Designing a minibinder against a Mut7-C RNAse domain protein

The target is a Mut7-C RNAse domain-containing protein from Geobacteraceae, and the sequence used here may be just one domain of it.

Target sequence: MERKFIADTMLGKLARWLRIIGCDVEYYPDMDDAELVERAAREGRLILTRDTLLIRRRKARGNHFFVEGDHFRDQLRQVLKAFAIDPFERFLTRCLECNEPLLGIEKAAVRERVPPYVFASRETFRTCPSCDRIYWGATHRVGMAEEIARILDVKP

The binder is a 78-residue minibinder with three helices.

Starting sequence: DEEKKKLLELVYEIIKTMYEIVKKDPDNKEKWEIFEYYAGRILELAMEALKTGQPSSPEYIEKLVNLGSMARLELNVN

The predicted pose of the binder on its target:
């Protein structure tokens, strides 16, 4: 079973990038620390945090990963390394906004929902069942891996 | 000439789509930096393609669309 995370309010960009690479990460921008820690325990999620006071809470002790640094690439590398996450294996399988697994959608259904050049050039589309956002990738995983590596500052 | 028109229309459409994202968050310096990076990459590739006898070859079209797709992803996350 894949490990699940919940990110503190300081880590919104990290949470979104983790979702893009396929990780199950909850993020609530307005949740206070007590509720975050309680939800983490209730849902079996590891807390990702930069908050030195949060990690002292009873239910956060032994159930957190402290993320150092302010830059999302450094933060992301820490998480990928600590949990041996492959950033390419599950890329674009989860909604960056809703944290929902993406579902396949028929190309004909997205004709008016994506830019015309995208519709003309892509055959496979996915959608978020909660927010209806449409996702598509590059035509070749290998070519996409080079751009992912650049964005994340990792080796392909 | 028809090949060149097709290429330039694609480049325009891609960059316009990227611009539409950034203009919704105009004070976001990071998004403007991402926009400038991808726009530069796209224009560089387009100029390369225009020097050839088939500027709208499938290879150039695919590379341009891939850049546009990655630009959109990065702009929406940041």
């Amino acid at each position: 079973m894949e490990r699940k995370f919940i990110a503190d309010t300081m880590l919104g960009k990290l949470a979104r990038w983790l979702r893009i690479i396929g990780c199950d990460v909850e993020y609530y921008p307005d949740m206070d620390d007590a509720e975050l820690v309680e939800r983490a325990a209730r849902e079996g999620r590891l807390i990702l945090t930069r908050d030195t006071l949060l990690i002292r809470r009873r239910k956060a002790r032994g159930n957190h990963f402290f993320v150092e640094g302010d830059h999302f690439r450094d933060q992301l590398r820490q998480v990928l390394k600590a949990f041996a996450i492959d950033p390419f294996e599950r890329f674009l399988t989860r909604c960056l906004e809703c944290n929902e697994p993406l579902l396949g959608i028929e190309k004909a259904a997205v004709r008016e929902r994506v830019p015309p050049y995208v519709f003309a050039s892509r055959e496979t589309f996915r959608t978020c069942p909660s927010c209806d956002r449409i996702y598509w990738g590059a035509t070749h995983r290998v070519g996409m891996a080079e751009e992912i590596a650049r964005i994340l500052d990792v080796k392909p | 000439d028809e090949e060149k028109k097709k290429l330039l229309e694609l480049v325009y459409e891609i960059i316009k789509t990227m611009y539409e994202i950034v203009k919704k968050d105009p004070d976001n310096k990071e998004k403007w930096e991402i926009f400038e990076y991808y726009a530069g990459r796209i224009l560089e590739l387009a100029m390369e393609a225009l020097k050839t006898g088939q500027p709208s070859s499938p290879e150039y079209i695919e590379k341009l669309v891939n850049l546009g797709s990655m630009a959109r992803l990065e702009l929406n996350v940041n």

The target's site combines nonpolar and aromatic residues (W17, I20, L92, P115, Y117, W136) with charged ones (K13, R16, R73, R122, E147, R150). The binder's third helix runs along this surface, with further contacts from the first and second. Nothing here is measured: the structures are computer models, and binding effects are predicted by evaluating their interfaces. Each step makes one or more substitutions in the baseline, the best design so far.

Step 1. Problem: Is R72->H harmful or helpful? Solution: Helpful, the prediction says. In the binder's third helix, R72 lies against the target's W136, and histidine keeps that contact. A compact ring may suit the flat face of tryptophan better than a long, flexible, charged chain does. H72 joins the baseline.

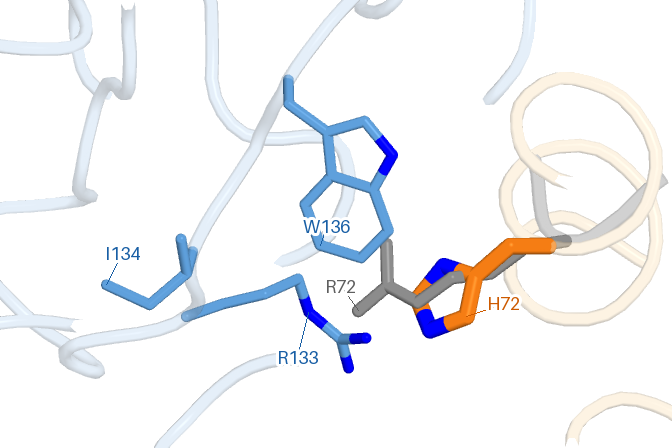
R72->H near the target's R133, I134 and W136, with the old side chain in gray, the new one in orange and target residues in blue. Only one of the repeated predictions is pictured each time, with dashes for its possible hydrogen bonds; some don't hold up in repeat predictions, and the text doesn't count them.

Step 2. Problem: Can you tell me whether N66->D makes this a weaker binder? Solution: Not weaker, just about equivalent in the model. The binder's N66, in the third helix, hydrogen bonds to the target's R122 and touches A138. Aspartate turns that bond into a salt bridge and adds hydrogen bonds to the target's T139 and the backbone of T139 and H140. The cost of pulling a charge out of water may cancel these gains. The baseline keeps N66.

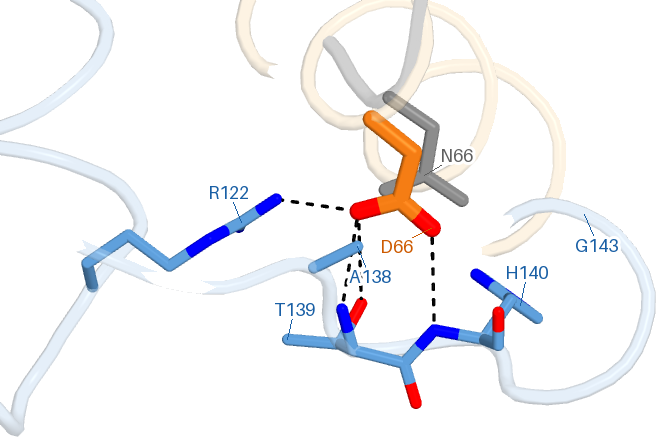
N66->D with the target's R122, A138, T139, H140 and G143.

Step 3. Problem: Would a variant with I14->T, L67->V and E74->K outcompete the baseline for the target? Solution: No, it is predicted to lose by a wide margin. In the third helix, the binder's E74 forms a salt bridge with the target's R150; lysine gives that up and brings a positive charge near the target's R73. In the first helix, T14 still meets the target's Y117, with less nonpolar surface than isoleucine. The binder's V67 loses leucine's faint contact with the target's E147. The charge reversal is a natural suspect, but its share cannot be separated out. None of the three is kept.

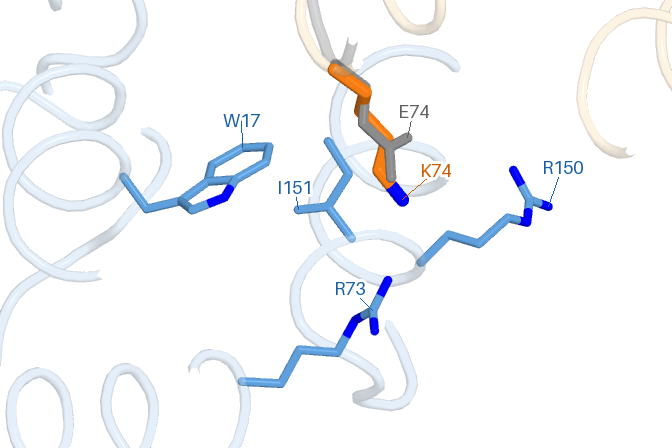
E74->K with the target's W17, R73, R150 and I151.

Step 4. Problem: Does L67->I improve binding, or is it a liability? Solution: Neither; it is predicted to be roughly neutral. Leucine and isoleucine at this third-helix position both just graze the target's E147, so rearranging the side chain's branch probably changes little at the interface. L67 stays.

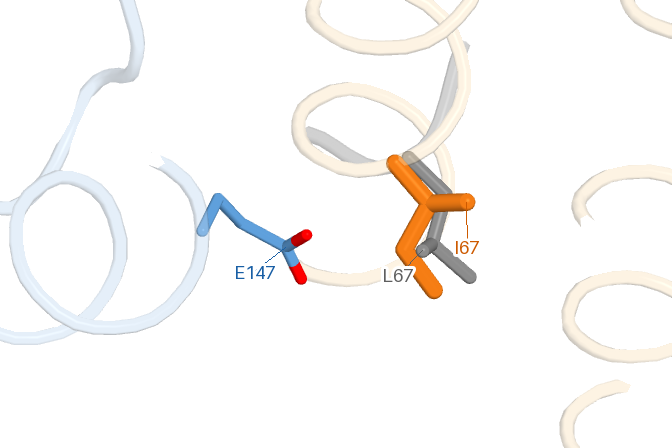
L67->I beside the target's E147.

Step 5. Problem: Is a variant with E13->D, T17->S and T52->K going to bind the target worse? Solution: No, it is expected to bind better. The binder's first-helix positions 13 and 17 get smaller side chains but keep their partners, the target's Y117 and P115 respectively. Position 52, in the second helix, has no consistent contact before or after. Along the binder's third helix, G68 gains a backbone hydrogen bond to the target's Y117, L67 settles against E147, and N66 trades A138 for M144. The shorter side chains may let the binder seat differently, though no single substitution can be credited. All three enter the baseline.

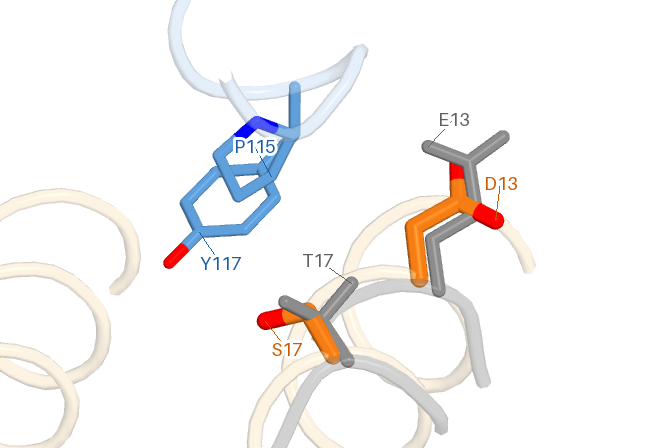
E13->D and T17->S with the target's P115 and Y117.

Step 6. Problem: Are R41->A, N76->Y and V77->T together harmful or helpful? Solution: Harmful, according to the model. Alanine removes the salt bridge from the binder's second-helix R41 to the target's E147. Near the binder's C-terminus, Y76 leans on the target's R133 where asparagine makes a hydrogen bond, and the more polar T77 stays by the target's W17 but leaves I20. The binder's Y37 also loses hydrogen bonds to the target's E147 and R150. New hydrogen bonds from the binder's S69 and N78 apparently do not compensate, and the cause cannot be narrowed to one substitution. The baseline stands.

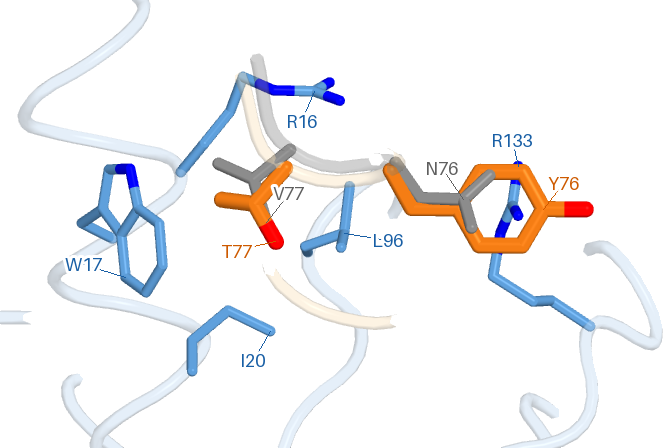
V77->T and N76->Y with the target's R16, W17, I20, L96 and R133.

Step 7. Problem: I wonder, does L73->R make this a weaker binder? Solution: Not weaker; it is predicted to be stronger, in fact. The binder's L73, in the third helix, nestles against the target's I20, F91 and L92. Arginine gives up F91, keeps the others and reaches W17, while its tip forms a salt bridge with E147 and a hydrogen bond to the backbone of W136. It seems to fit because its carbon chain covers the nonpolar patch and its charge finds partners just beyond. The binder's R41 and Y37 lose their polar links to the target's E147, and Y37 its hydrogen bond to R150, but R73 still earns a place in the baseline.

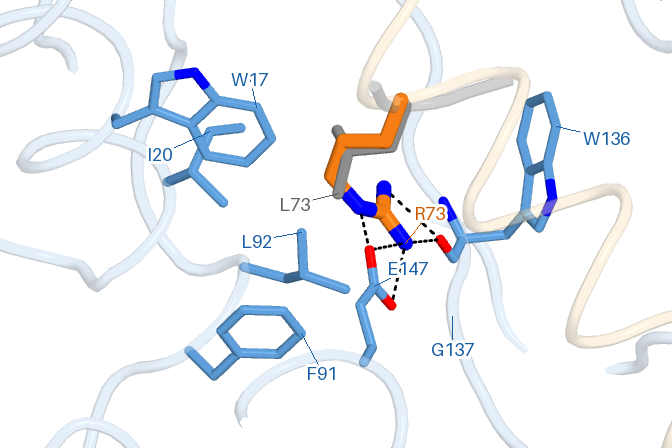
L73->R with the target's W17, I20, F91, L92, W136, G137 and E147.

Step 8. Problem: Would a variant with Y37->G, Y38->L and S69->N outcompete the baseline? Solution: No, the model has it losing badly. In the binder's second helix, Y37 rests against the target's R150 and Y38 hydrogen bonds to it. Glycine loses contact, and leucine only brushes the arginine. In the third helix, N69 preserves serine's hydrogen bond to the target's W136, but the binder shifts and its E62 loses hold of the target's R122 and T139. Stripping away the tyrosines is a plausible cause, though the larger residue at 69 may contribute too. All three are discarded.

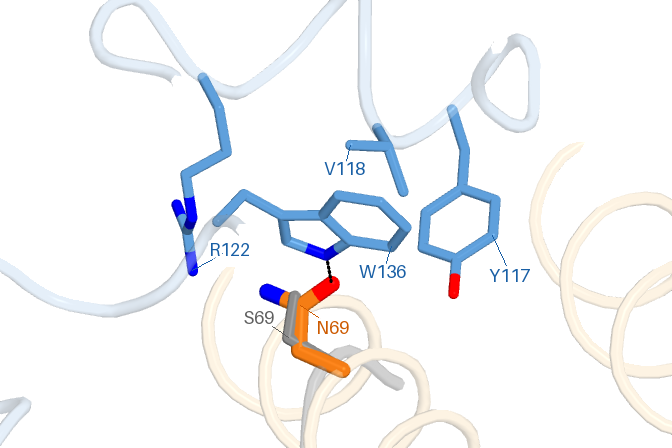
S69->N with the target's Y117, V118, R122 and W136.

Step 9. Problem: Does I14->K improve binding, or is it a liability? Solution: It is a major predicted liability. The binder's I14 presses against the ring of the target's Y117, and with lysine the model finds no reliable binding arrangement. This first-helix position probably needs a nonpolar side chain, which would also fit the result for the variant carrying threonine in step 3. I14 is retained.

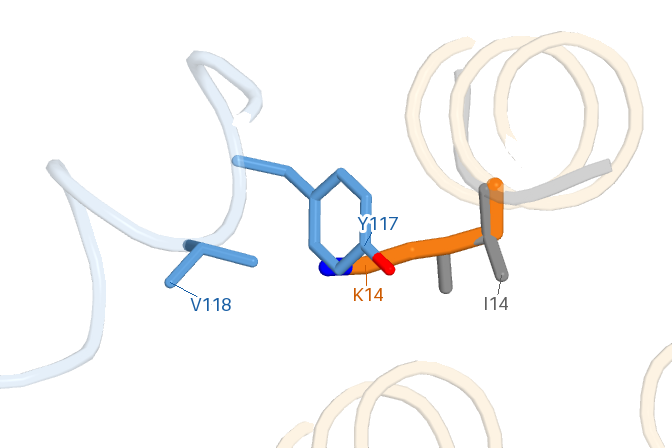
I14->K, overlaid on the earlier design's pose, with the target's Y117 and V118.

Step 10. Problem: Is a variant with L10->M, E62->A and V77->K going to bind worse? Solution: Yes, much worse by prediction. In the baseline, the binder's L10 touches the target's Y117, E62 pairs with R122 and hydrogen bonds to T139, and V77 sits against R16, W17 and I20. Alanine cannot make glutamate's polar contacts, and lysine would bring a charge to a largely nonpolar spot beside an arginine. The variant cannot be placed with confidence, however, so these remain inferences about a combined change. The baseline is unchanged.

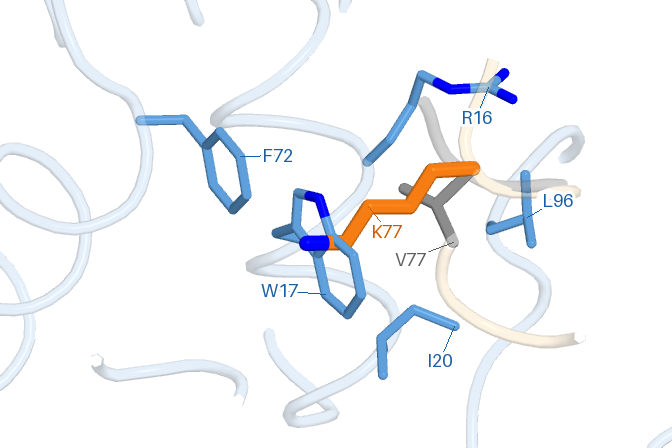
V77->K, overlaid on the earlier design's pose, with the target's R16, W17, I20, F72 and L96.

Step 11. Problem: Is V65->F harmful or helpful? Solution: Very harmful, in the model. The binder's V65, in the third helix, tucks against the target's Y117 and S121. Phenylalanine keeps Y117 but meets R122 instead of S121. Meanwhile the binder's N66 comes away from the target's G143, and the binder's R73 from I20. The ring may be too bulky to let the helix lie close. V65 stays.

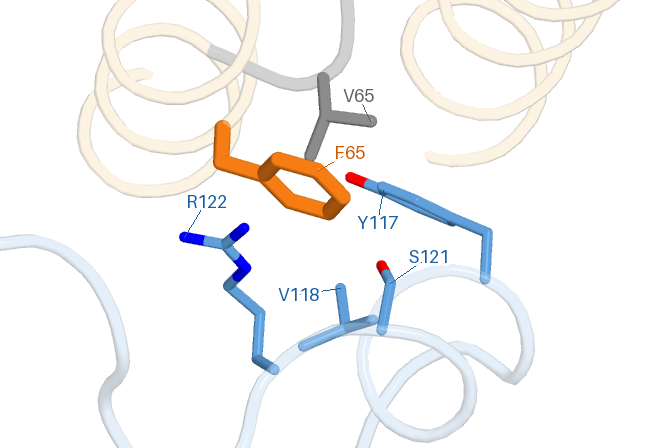
V65->F with the target's Y117, V118, S121 and R122.

Step 12. Problem: Could you say whether Y37->D makes this a weaker binder? Solution: Yes, a far weaker one, as predicted. The binder's Y37 lies against the target's R150. An acid might seem a good partner for arginine, yet the aspartate variant yields no trustworthy complex. Tyrosine's broad ring may matter more than opposite charge, a reading consistent with the glycine variant in step 8. The baseline keeps Y37.

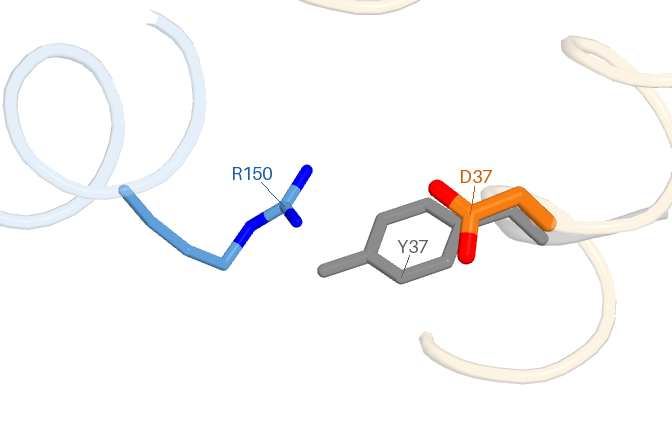
Y37->D beside the target's R150.

Step 13. Problem: Would the E74->N variant outcompete the baseline? Solution: No, it is expected to fall far behind. The binder's E74 touches the target's W17 and forms salt bridges with the target's R73 and R150. Asparagine is shorter and uncharged, and the model cannot settle on how this variant binds. Together with the lysine variant in step 3, this suggests that the arginines need a negative partner here. E74 remains.

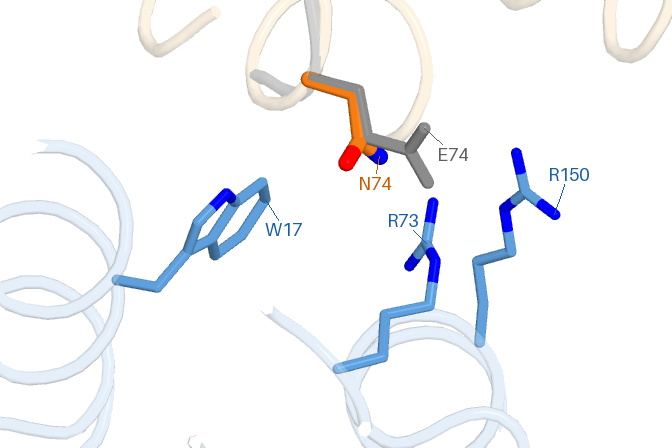
E74->N, overlaid on the earlier design's pose, with the target's W17, R73 and R150.

Step 14. Problem: Does E62->V improve binding, or is it a liability? Solution: It is predicted to be a serious liability. Early in the binder's third helix, E62 makes a salt bridge with the target's R122 and a hydrogen bond to T139. Valine can make neither, and the binder's placement becomes uncertain, as it does for the alanine-containing variant in step 10. Glutamate probably anchors this end of the helix, and it stays.

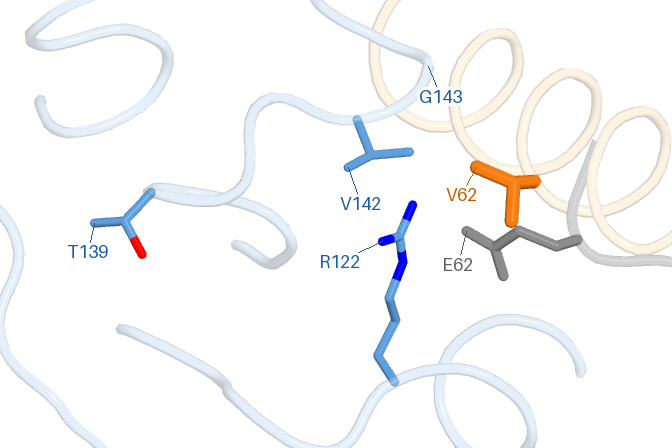
E62->V with the target's R122, T139, V142 and G143.

Step 15. Problem: Is the S69->W variant going to bind worse? Solution: Yes, the model expects much worse binding. The binder's small S69 hydrogen bonds to the target's W136. Tryptophan replaces that bond with broad contact across the target's R122, W136, G137 and A138, but the binder's E62 loses its salt bridge to R122 and its N66 leaves G143. The extra bulk likely displaces useful neighbors, which may also happen with asparagine in step 8. S69 is kept.

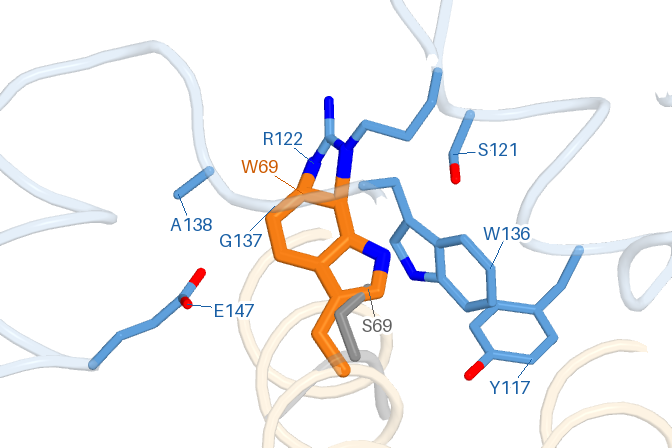
S69->W with the target's Y117, S121, R122, W136, G137, A138 and E147.

Step 16. Problem: Is H72->T harmful or helpful? Solution: Harmful, going by the prediction. Threonine still touches the target's W136, but has no ring to lay against it. The binder's S69 gains a hydrogen bond to the target's R122, while its E62 loses the salt bridge there and its N66 parts from G143. Histidine fares better than both arginine and threonine, so a flat ring may be the best shape of the three. H72 stays.

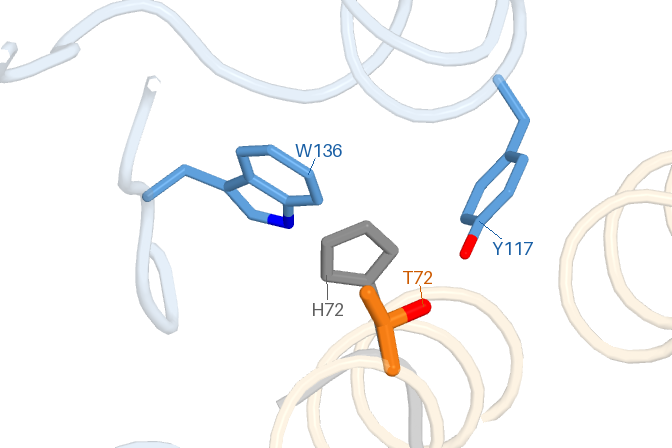
H72->T with the target's Y117 and W136.

The best design overall is the baseline from step 7. It carries E13->D, T17->S, T52->K, R72->H and L73->R, has a confidently modelled interface, and is predicted to bind far better than the starting design.

Final sequence: DEEKKKLLELVYDIIKSMYEIVKKDPDNKEKWEIFEYYAGRILELAMEALKKGQPSSPEYIEKLVNLGSMAHRELNVN

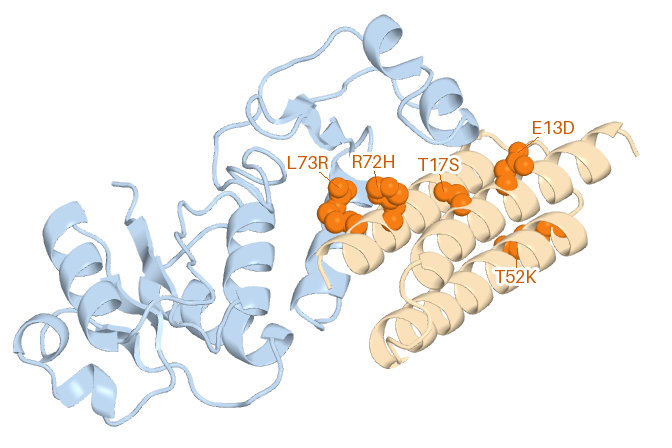
The final complex, with the target in pale blue, the binder in pale orange and side chains that differ from the start as orange spheres.

So what does this target want? The predictions favor an interface carried by the binder's third helix. Glutamate at 62 pairs with the target's R122, and glutamate at 74 with the target's R73 and R150. Arginine at binder position 73 crosses the target's nonpolar W17, I20 and L92 to reach E147, and histidine at 72 lies against W136. Side chains at 65 and 69 do best small, as valine and serine. On the flanks, the model favors nonpolar I14 against the target's Y117 and aromatic Y37 against R150. The binder's Y38 and V77 look worth keeping, as do D13, S17 and K52, though these are only tested in combinations. Positions 66 and 67 tolerate close relatives of their residues.

The predictions argue against removing the acid at binder position 62 or 74, adding bulk at 65 or 69, putting lysine at 14, or giving up the ring at 37 or 72.